Scientist: The target is a PARP catalytic domain-containing protein from Coccinellidae: MRLEDIASYLPLDWYPMDVTTSKYEMFEIEKGTEEYRKISEKFQGKHNMGPIFRIQNPLLFTKFYMKTLEYRLRGDYDILTLYHDSAQANVESIVTYNIDWRYGERFKYGPGVYFSTSSFRANKRANQDLGTDRAMFLVNVLVGRKQVARSGEFFPDFGYDTVVSPDAETYVKYFDHEYYPTYVQYYTSV

The starting minibinder is: MTEEQRRELAAARRELARLMRALGASDEEILREFADIAESDRIIQSGDGEAYRAFKRRLRRRR

In silico complex, binder last:
């Protein structure tokens, strides 16, 4: 099965790939391109920055797309570009199966996947747990109806799909495939 | 929900099923995926904490 047979909703800038032989492909973004300039600005930091890859996983993207259609049926929604930091050792799992809440431990707002509004905040939150060999993900996150967290553990109330921290710097998602990792930059945290 | 929205969702479900089959998934695995998507939507709309926890426990076992 080729992407052109299912391509109406896939990103137009994806390179062709054969879905029968590869679950995902990662393409290093070439320095000097418009794509590199645009995306590298989102990863600016004080750490030792490595290569940036575009993530192409048709199955994960199709699941994300189906979720966007369901959100549209419920009402208005946004897709936010947010950050998720991880150990480099976790990249294969994330690009294959998506970001997995089961590997988190300290769930301030309940068990879910936590995203930051900046790479700085994502790096700082991860520093305690992930060593120095890091991967910063740029993630498209589906947000329909959000509520602000209250103190203590929290599950979203009726009709809310997203929890936002009181300082608006952290977004929490509770169900699979309501986010898609678009790019990853390898880096070493200092 | 409009008829166009319903048609678009049906097409996306068919494409997901085609992709899963191309990657070697069984019909049972495909149906389970659709059931999980529907259950997550139902849980959000109900706010049922017990249903949420049961769903997350079930998903944990599949990793």
């Amino acid at each position: 099965m080729r992407l052109e047979d299912i391509a109406s909703y896939l990103p137009l800038d994806w390179y062709p790939m054969d879905v029968t032989t590869s679950k995902y492909e990662m393409f290093e973004i070439e320095k000097g391109t418009e794509e590199y300039r645009k995306i590298s600005e989102k990863f600016q930091g004080k750490h030792n920055m490595g290569p940036i890859f575009r993530i192409q996983n048709p199955l994960l993207f199709t699941k994300f797309y189906m979720k966007t259609l369901e959100y549209r049926l419920r009402g208005d929604y946004d897709i936010l570009t947010l950050y998720h930091d991880s150990a480099q050792a976790n990249v294969e799992s994330i690009v294959t199966y998506n970001i997995d809440w089961r590997y988190g431990e300290r769930f301030k707002y309940g068990p879910g996947v936590y995203f930051s509004t900046s790479s700085f905040r994502a790096n700082k939150r991860a520093n305690q747990d992930l060593g120095t060999d890091r991967a910063m993900f740029l993630v498209n996150v589906l947000v329909g109806r959000k509520q602000v967290a209250r103190s203590g553990e929290f599950f979203p109330d009726f009709g809310y799909d997203t929890v936002v921290s009181p300082d608006a710097e952290t977004y929490v998602k509770y169900f699979d495939h309501e986010y898609y990792p678009t790019y990853v930059q390898y880096y070493t945290s200092v | 929900m409009t008829e166009e929205q319903r048609r678009e969702l049906a097409a996306a479900r068919r494409e997901l099923a085609r992709l899963m089959r191309a990657l070697g998934a069984s019909d049972e695995e495909i149906l389970r995926e659709f059931a999980d998507i529907a259950e997550s939507d139902r849980i959000i709309q109900s706010g049922d904490g017990e249903a949420y926890r049961a769903f997350k426990r079930r998903l944990r076992r599949r990793r």

All structures and changes in binding here are computed rather than measured.

The first mutant changes binder Leu23 to Val, Ile37 to Glu, Ser40 to Asn and Arg60 to Met. On the target, Leu23 touches Lys23 and Leu59, Ile37 touches Met66, Ser40 hydrogen-bonds to Lys67, and Arg60 meets Trp101 and Arg102. What happens?

Colleague: It is predicted to bind more weakly. Glu37 pairs with target Lys67 but sits near the negative Glu70, and the contacts these positions made with Lys23, Met66 and Trp101 disappear. Repulsion and lost packing may both contribute.

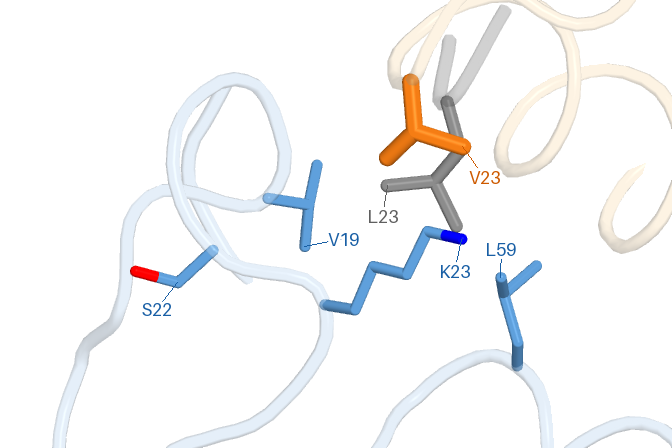
Binder Leu23 to Val near target Lys23 and Leu59, with the old side chain gray, the new orange and target residues blue. Here and below, any dashes link polar atoms that lie close in one sampled model; a bond that most other predictions lack is treated as absent in the text.

Scientist: What about Ala22 to Glu, Gln45 to Glu and Lys56 to Arg? The originals touch target Met1, Arg74 and Trp101, respectively, and Lys56 also hydrogen-bonds to the Tyr174 backbone.

Colleague: The calculation disfavors it. The binder shifts and Arg56 reaches target Phe175, but the hydrogen bond goes and neither glutamate finds a firm partner, probably a poor exchange.

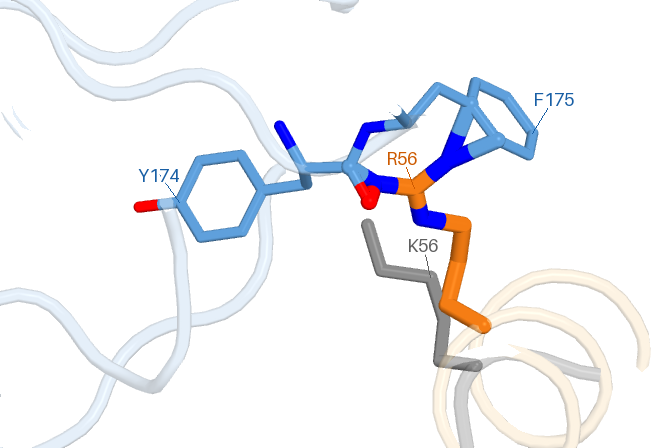
Lys56 to Arg near target Tyr174 and Phe175, with the old binder overlaid on the new pose.

Scientist: Next come Leu16 to Tyr, Ile37 to Tyr, Ile43 to Met and Lys56 to Val. The first two share target Met66, while Ile43 touches Phe175 and Lys56 touches Trp101.

Colleague: Predicted binding is worse. Both tyrosines rest against the target's helix, but Met43 and Val56 make no lasting contact, which may outweigh that.

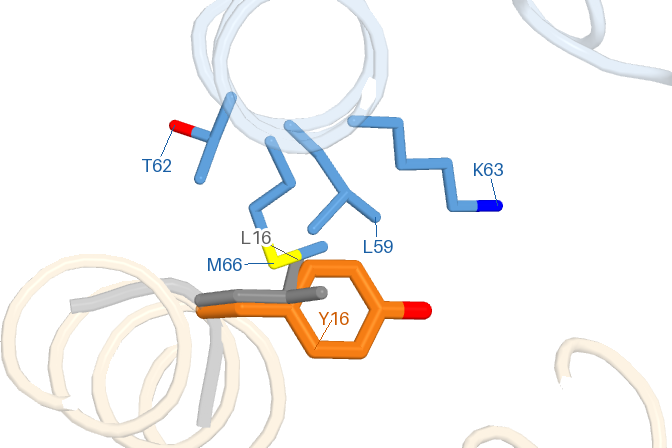
Leu16 to Tyr beside target Leu59, Thr62, Lys63 and Met66.

Scientist: And Ile37 to Phe, Lys56 to Phe and Leu59 to Gln? Their target partners so far include Met66, Trp101 and Arg102, respectively.

Colleague: This mutant is predicted to bind more tightly and becomes the reference. Phe37 spans target Lys63, Met66 and Lys67, Phe56 joins the target's Phe155, Tyr174 and Phe175 rings, and Gln59 keeps a backbone hydrogen bond to Arg102. Broader nonpolar packing probably helps, though no mutation is isolated.

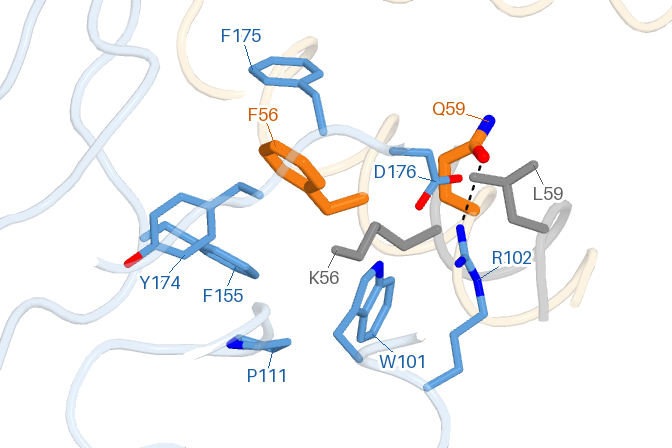
Lys56 to Phe and Leu59 to Gln near target Arg102, Phe155, Tyr174 and Phe175.

Scientist: From there, take Phe37 to Leu, Arg53 to Leu, Phe56 to Gln and Gln59 to Leu. That involves those same contacts, plus Arg53's with target Phe155.

Colleague: It is predicted to bind far more weakly. Gln56 hydrogen-bonds to target Arg102, but all three leucines only graze the surface. The new bond seemingly cannot replace the rings' packing.

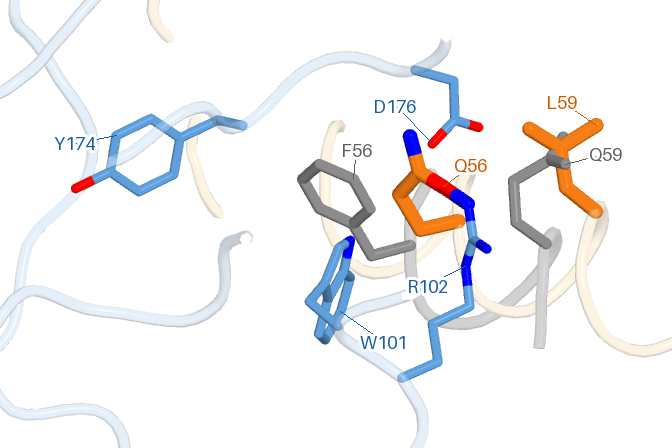
Phe56 to Gln and Gln59 to Leu near target Trp101 and Arg102, with the binders overlaid.

Scientist: How about Ala22 to Asp, Phe37 to Glu and Phe56 to Val? Ala22 touches target Met1, and the rings cover the Met66 and Phe175 patches.

Colleague: The calculation strongly disfavors it. Asp22 meets target Thr20, Glu37 forms a salt bridge with Lys67, and Val56 touches Trp101. Again, losing both rings is the likely cost.

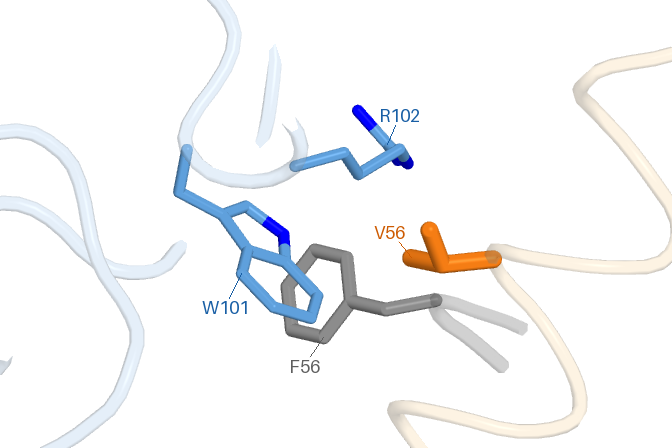
Phe56 to Val near target Trp101 and Arg102, with the binders overlaid.

Scientist: Consider Leu9 to Val, Glu15 to Tyr, Ser40 to Tyr and Arg60 to Tyr. In that order, the originals contact target Leu69, Tyr9, Lys67 and Trp101.

Colleague: Binding is predicted to be much worse. Val9 still touches Leu69 and each tyrosine finds packing, although Ser40's hydrogen bond to Lys67 is gone. The contacts don't readily explain so large a drop.

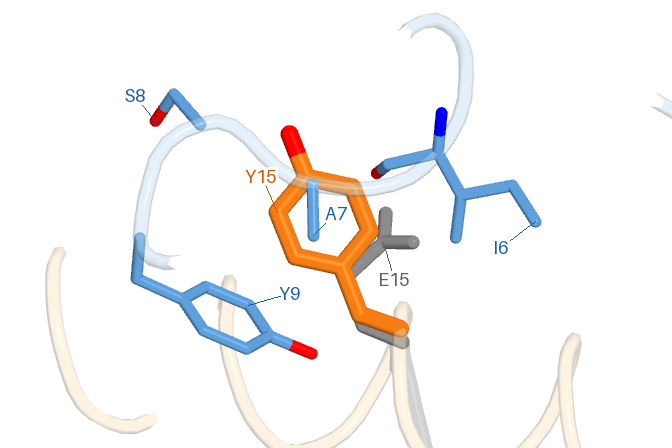
Glu15 to Tyr beside target Ile6, Ala7 and Tyr9.

Scientist: What does Arg18 to Leu do alone? The arginine hydrogen-bonds to the target backbone at Asp5 and Ile6.

Colleague: That mutant is predicted to bind more weakly. Leu18 just brushes target Met1. Its side chain cannot donate hydrogen bonds, so it probably loosens the hold on the target's N-terminal stretch.

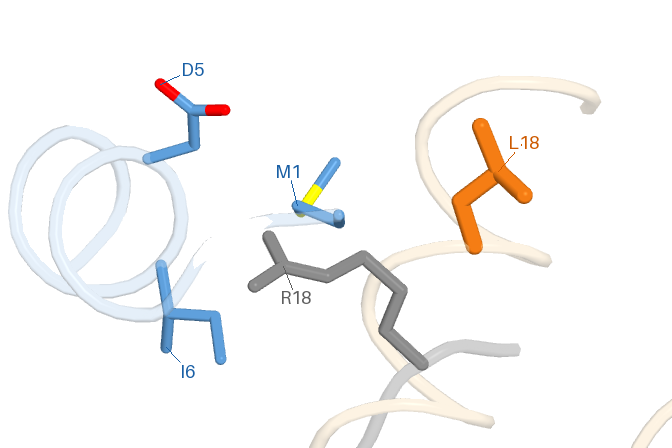
Arg18 to Leu near target Met1, Asp5 and Ile6.

Scientist: And Leu23 to Ile, where the leucine rests against target Lys23 and Leu59?

Colleague: Predicted binding is essentially unchanged, and the reference keeps leucine. Ile23 only skims target Val19 and Leu59, suggesting that close nonpolar packing here matters little.

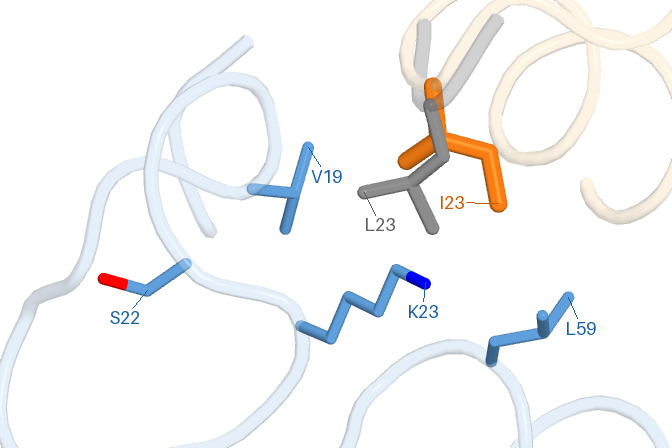
Leu23 to Ile near target Val19, Lys23 and Leu59.

Scientist: Now take Met20 to Trp, Asp41 to Gln and Gly47 to Tyr. Met20 and Gly47 graze target Leu59 and Phe158, while Asp41 forms a salt bridge with Arg74.

Colleague: This is heavily disfavored by the calculation. Trp20 lies against the target helix from Leu59 to Met66 and Tyr47 reaches Phe155, but the salt bridge is lost and the binder moves. The added bulk may pull its first helix off target Tyr65 and Leu69.

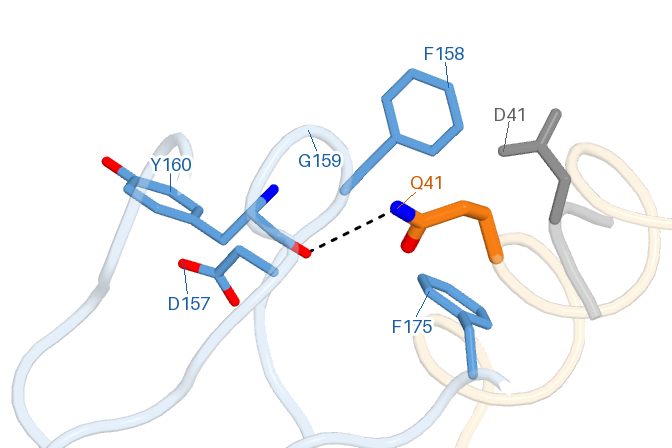
Asp41 to Gln near target Asp157, Phe158 and Phe175, with the binders overlaid.

Scientist: What about Glu15 to Leu, Glu33 to Lys, Asp41 to Leu and Ile44 to Leu? Glu15 touches target Ala7 and Tyr9, Glu33 and Asp41 pair with Lys63 and Arg74, and Ile44 lies along the Gly159 loop.

Colleague: It is predicted to bind far worse. Both salt bridges vanish, Lys33 faces the positive target Lys63, and Leu44 retains only Arg74. Spoiled charge pairing and reduced packing plausibly add up.

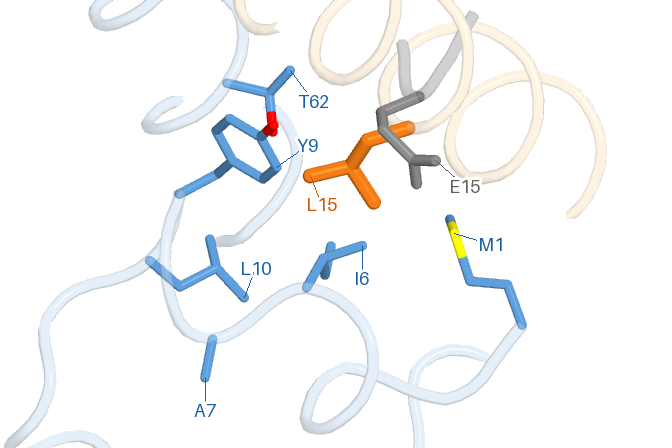
Glu15 to Leu near target Ile6, Tyr9 and Thr62.

Scientist: Suppose we combine Phe37 to Leu, Arg53 to Leu, Phe56 to Gln and Arg61 to Ala. The first three cover the target's Met66 and Phe155 patches, while Arg61 has no stable partner.

Colleague: Much weaker binding is predicted. Gln56 hydrogen-bonds to target Trp101, Arg102 and Tyr174, but the leucines scarcely make contact and Ala61 stays free. Polar bonds again seem a poor substitute for aromatic packing.

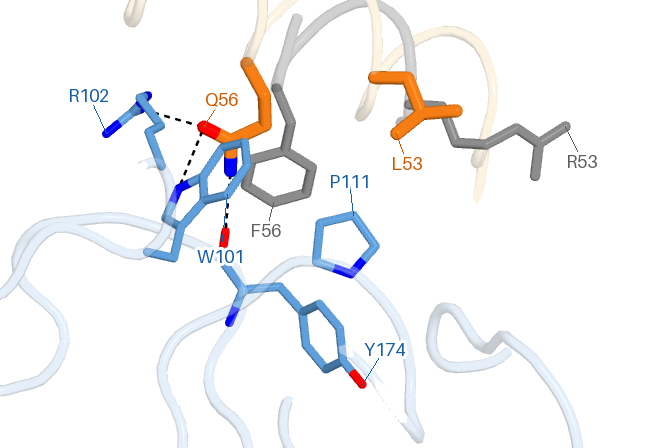
Phe56 to Gln and Arg53 to Leu near target Trp101, Arg102, Pro111 and Tyr174, with the binders overlaid.

Scientist: How does Leu9 to Ile fare? The leucine sits against target Leu69.

Colleague: The calculation favors it, so Ile9 enters the reference. It touches the same Leu69, while binder Phe56 loses contact with target Phe155. The branched shape may fit better, but the contacts don't explain the gain.

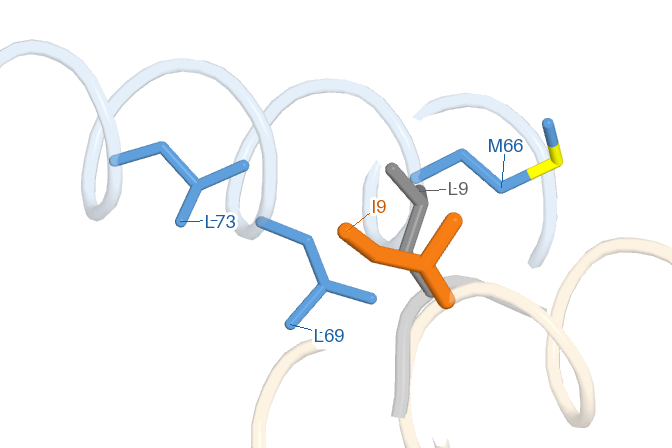
Leu9 to Ile beside target Met66, Leu69 and Leu73.

Scientist: And Ile9 to Phe, at that same contact with target Leu69?

Colleague: It is predicted to bind worse, although the ring also reaches target Glu70 and Leu73. Contacts change along the other binder helices, so its bulk may disturb the overall fit.

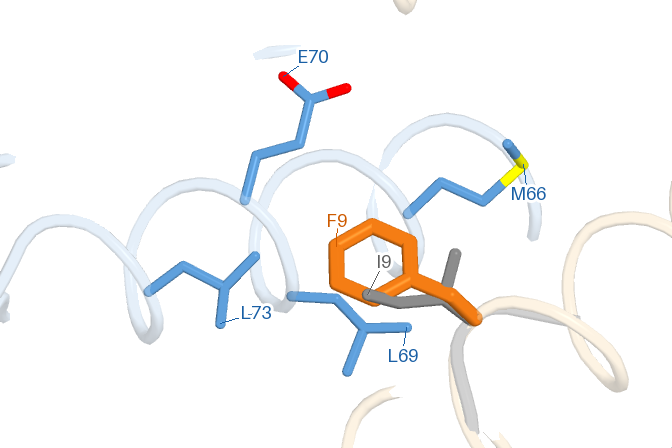
Ile9 to Phe beside target Leu69, Glu70 and Leu73.

Scientist: Next are Ala12 to Tyr, Leu16 to Gln and Arg63 to Gln. Ala12 touches target Tyr65, Leu16 covers Thr62, Lys63 and Met66, and Arg63 grazes Arg102.

Colleague: The calculation disfavors this by a wide margin. Tyr12 meets target Leu69 instead, Gln16 keeps only Met66, and Gln63 has no lasting partner. Bulk and polarity probably suit this closely packed face poorly.

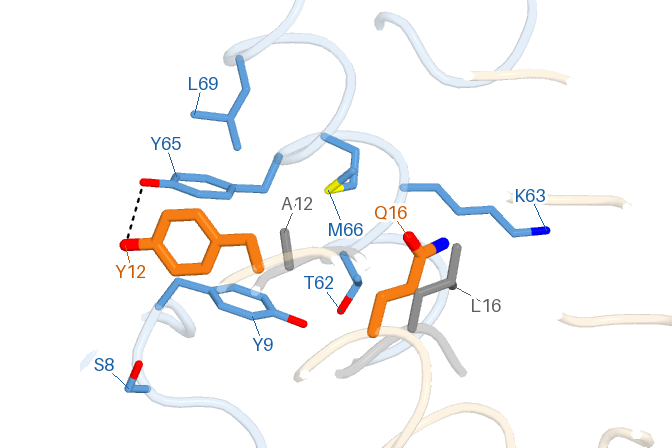
Ala12 to Tyr and Leu16 to Gln near target Thr62, Tyr65, Met66 and Leu69.

Scientist: What of Leu23 to Gln, Gly49 to Pro, Tyr52 to Gln and Arg53 to Leu? Leu23 touches target Lys23 and Leu59, Gly49 grazes Phe158, Tyr52 covers Pro156 through Phe158 plus Phe175, and Arg53 now touches Phe154.

Colleague: This mutant is predicted to bind better, and all four mutations carry forward. Gln23 hydrogen-bonds to the target's Val19 backbone. Pro49 and Gln52 meet target Phe158, while Leu53 and Phe56 meet Phe155. A better fit against that aromatic loop may help, though the credit belongs to the group.

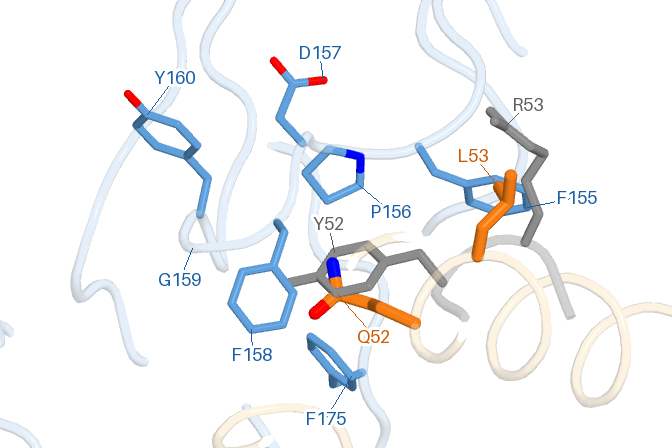
Tyr52 to Gln and Arg53 to Leu near target Phe155, Phe158 and Phe175.

Scientist: Then Arg13 to Phe, Gln23 to Asp and Phe37 to Leu? Arg13 skims target Met66, Gln23 bonds to Val19, and Phe37 covers Lys63, Met66, Lys67 and His177.

Colleague: Predicted binding weakens. Phe13 adds little, Asp23 trades the backbone bond for a salt bridge with target Lys23, and Leu37 keeps most of the ring's partners. That trade or leucine's smaller surface could be responsible.

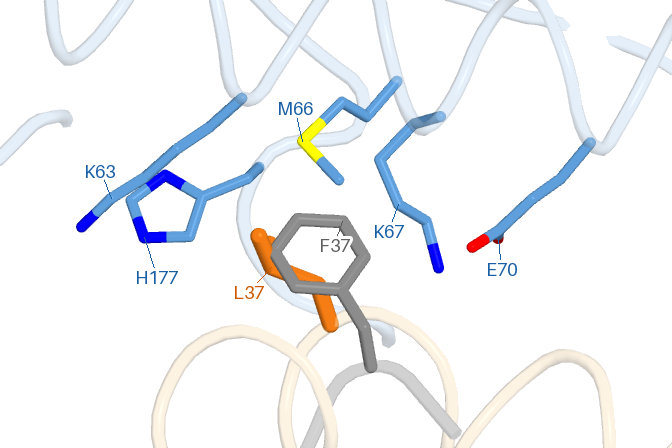
Phe37 to Leu near target Lys63, Met66, Lys67 and His177.

Scientist: And Ile9 to Phe, Asp41 to Met and Arg60 to Ala? Ile9 touches target Leu69, Asp41 pairs with Arg74, and Arg60 hydrogen-bonds to the Pro111 and Tyr174 backbones.

Colleague: It is predicted to bind much more weakly. Phe9 and Met41 both reach target Glu70 and Leu73, while Ala60 hardly reaches Trp101. Losing the salt bridge and hydrogen bonds probably compounds the cost of Phe9.

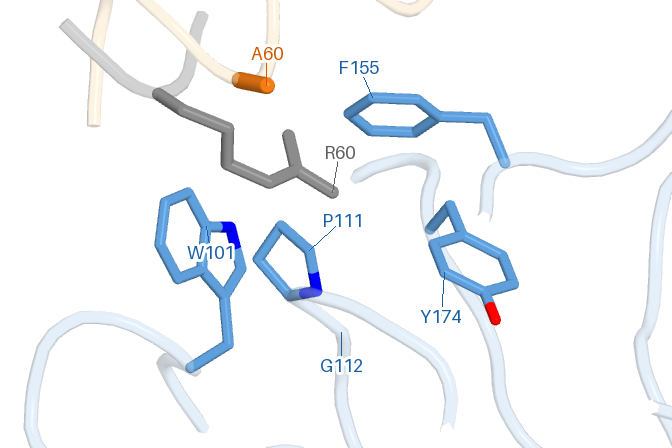
Arg60 to Ala near target Trp101, Pro111, Phe155 and Tyr174.

Scientist: Which design comes out best?

Colleague: The one combining Leu9 to Ile, Leu23 to Gln, Ile37 to Phe, Gly49 to Pro, Tyr52 to Gln, Arg53 to Leu, Lys56 to Phe and Leu59 to Gln. It is predicted to bind far more tightly than the start: MTEEQRREIAAARRELARLMRAQGASDEEILREFADFAESDRIIQSGDPEAQLAFFRRQRRRR

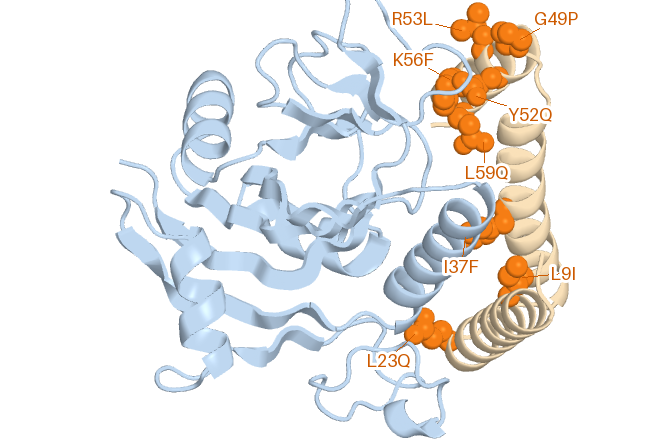
The final complex, with the target pale blue, the binder pale orange and the changed side chains as orange spheres.

Scientist: So what does this target want from a binder?

Colleague: The predictions favor phenylalanines at binder positions 37 and 56, one against the target helix around Met66 and the other among Phe155, Tyr174 and Phe175. They also favor the combination of Gln23 with Pro49, Gln52 and Leu53, the latter three lining the target's aromatic loop. Along the binder's first helix, they prefer modest nonpolar side chains: Ile9, Ala12 and Leu16.

Around that packing, they favor keeping Arg18 for hydrogen bonds to the target backbone. Combined mutations suggest the same for Arg60, and support acids at 33 and 41 opposite target Lys63 and Arg74. The calculation disfavors a ring at 9, and mutants that remove both phenylalanines, break those salt bridges or add bulk at 12 or 20, even when new contacts appear.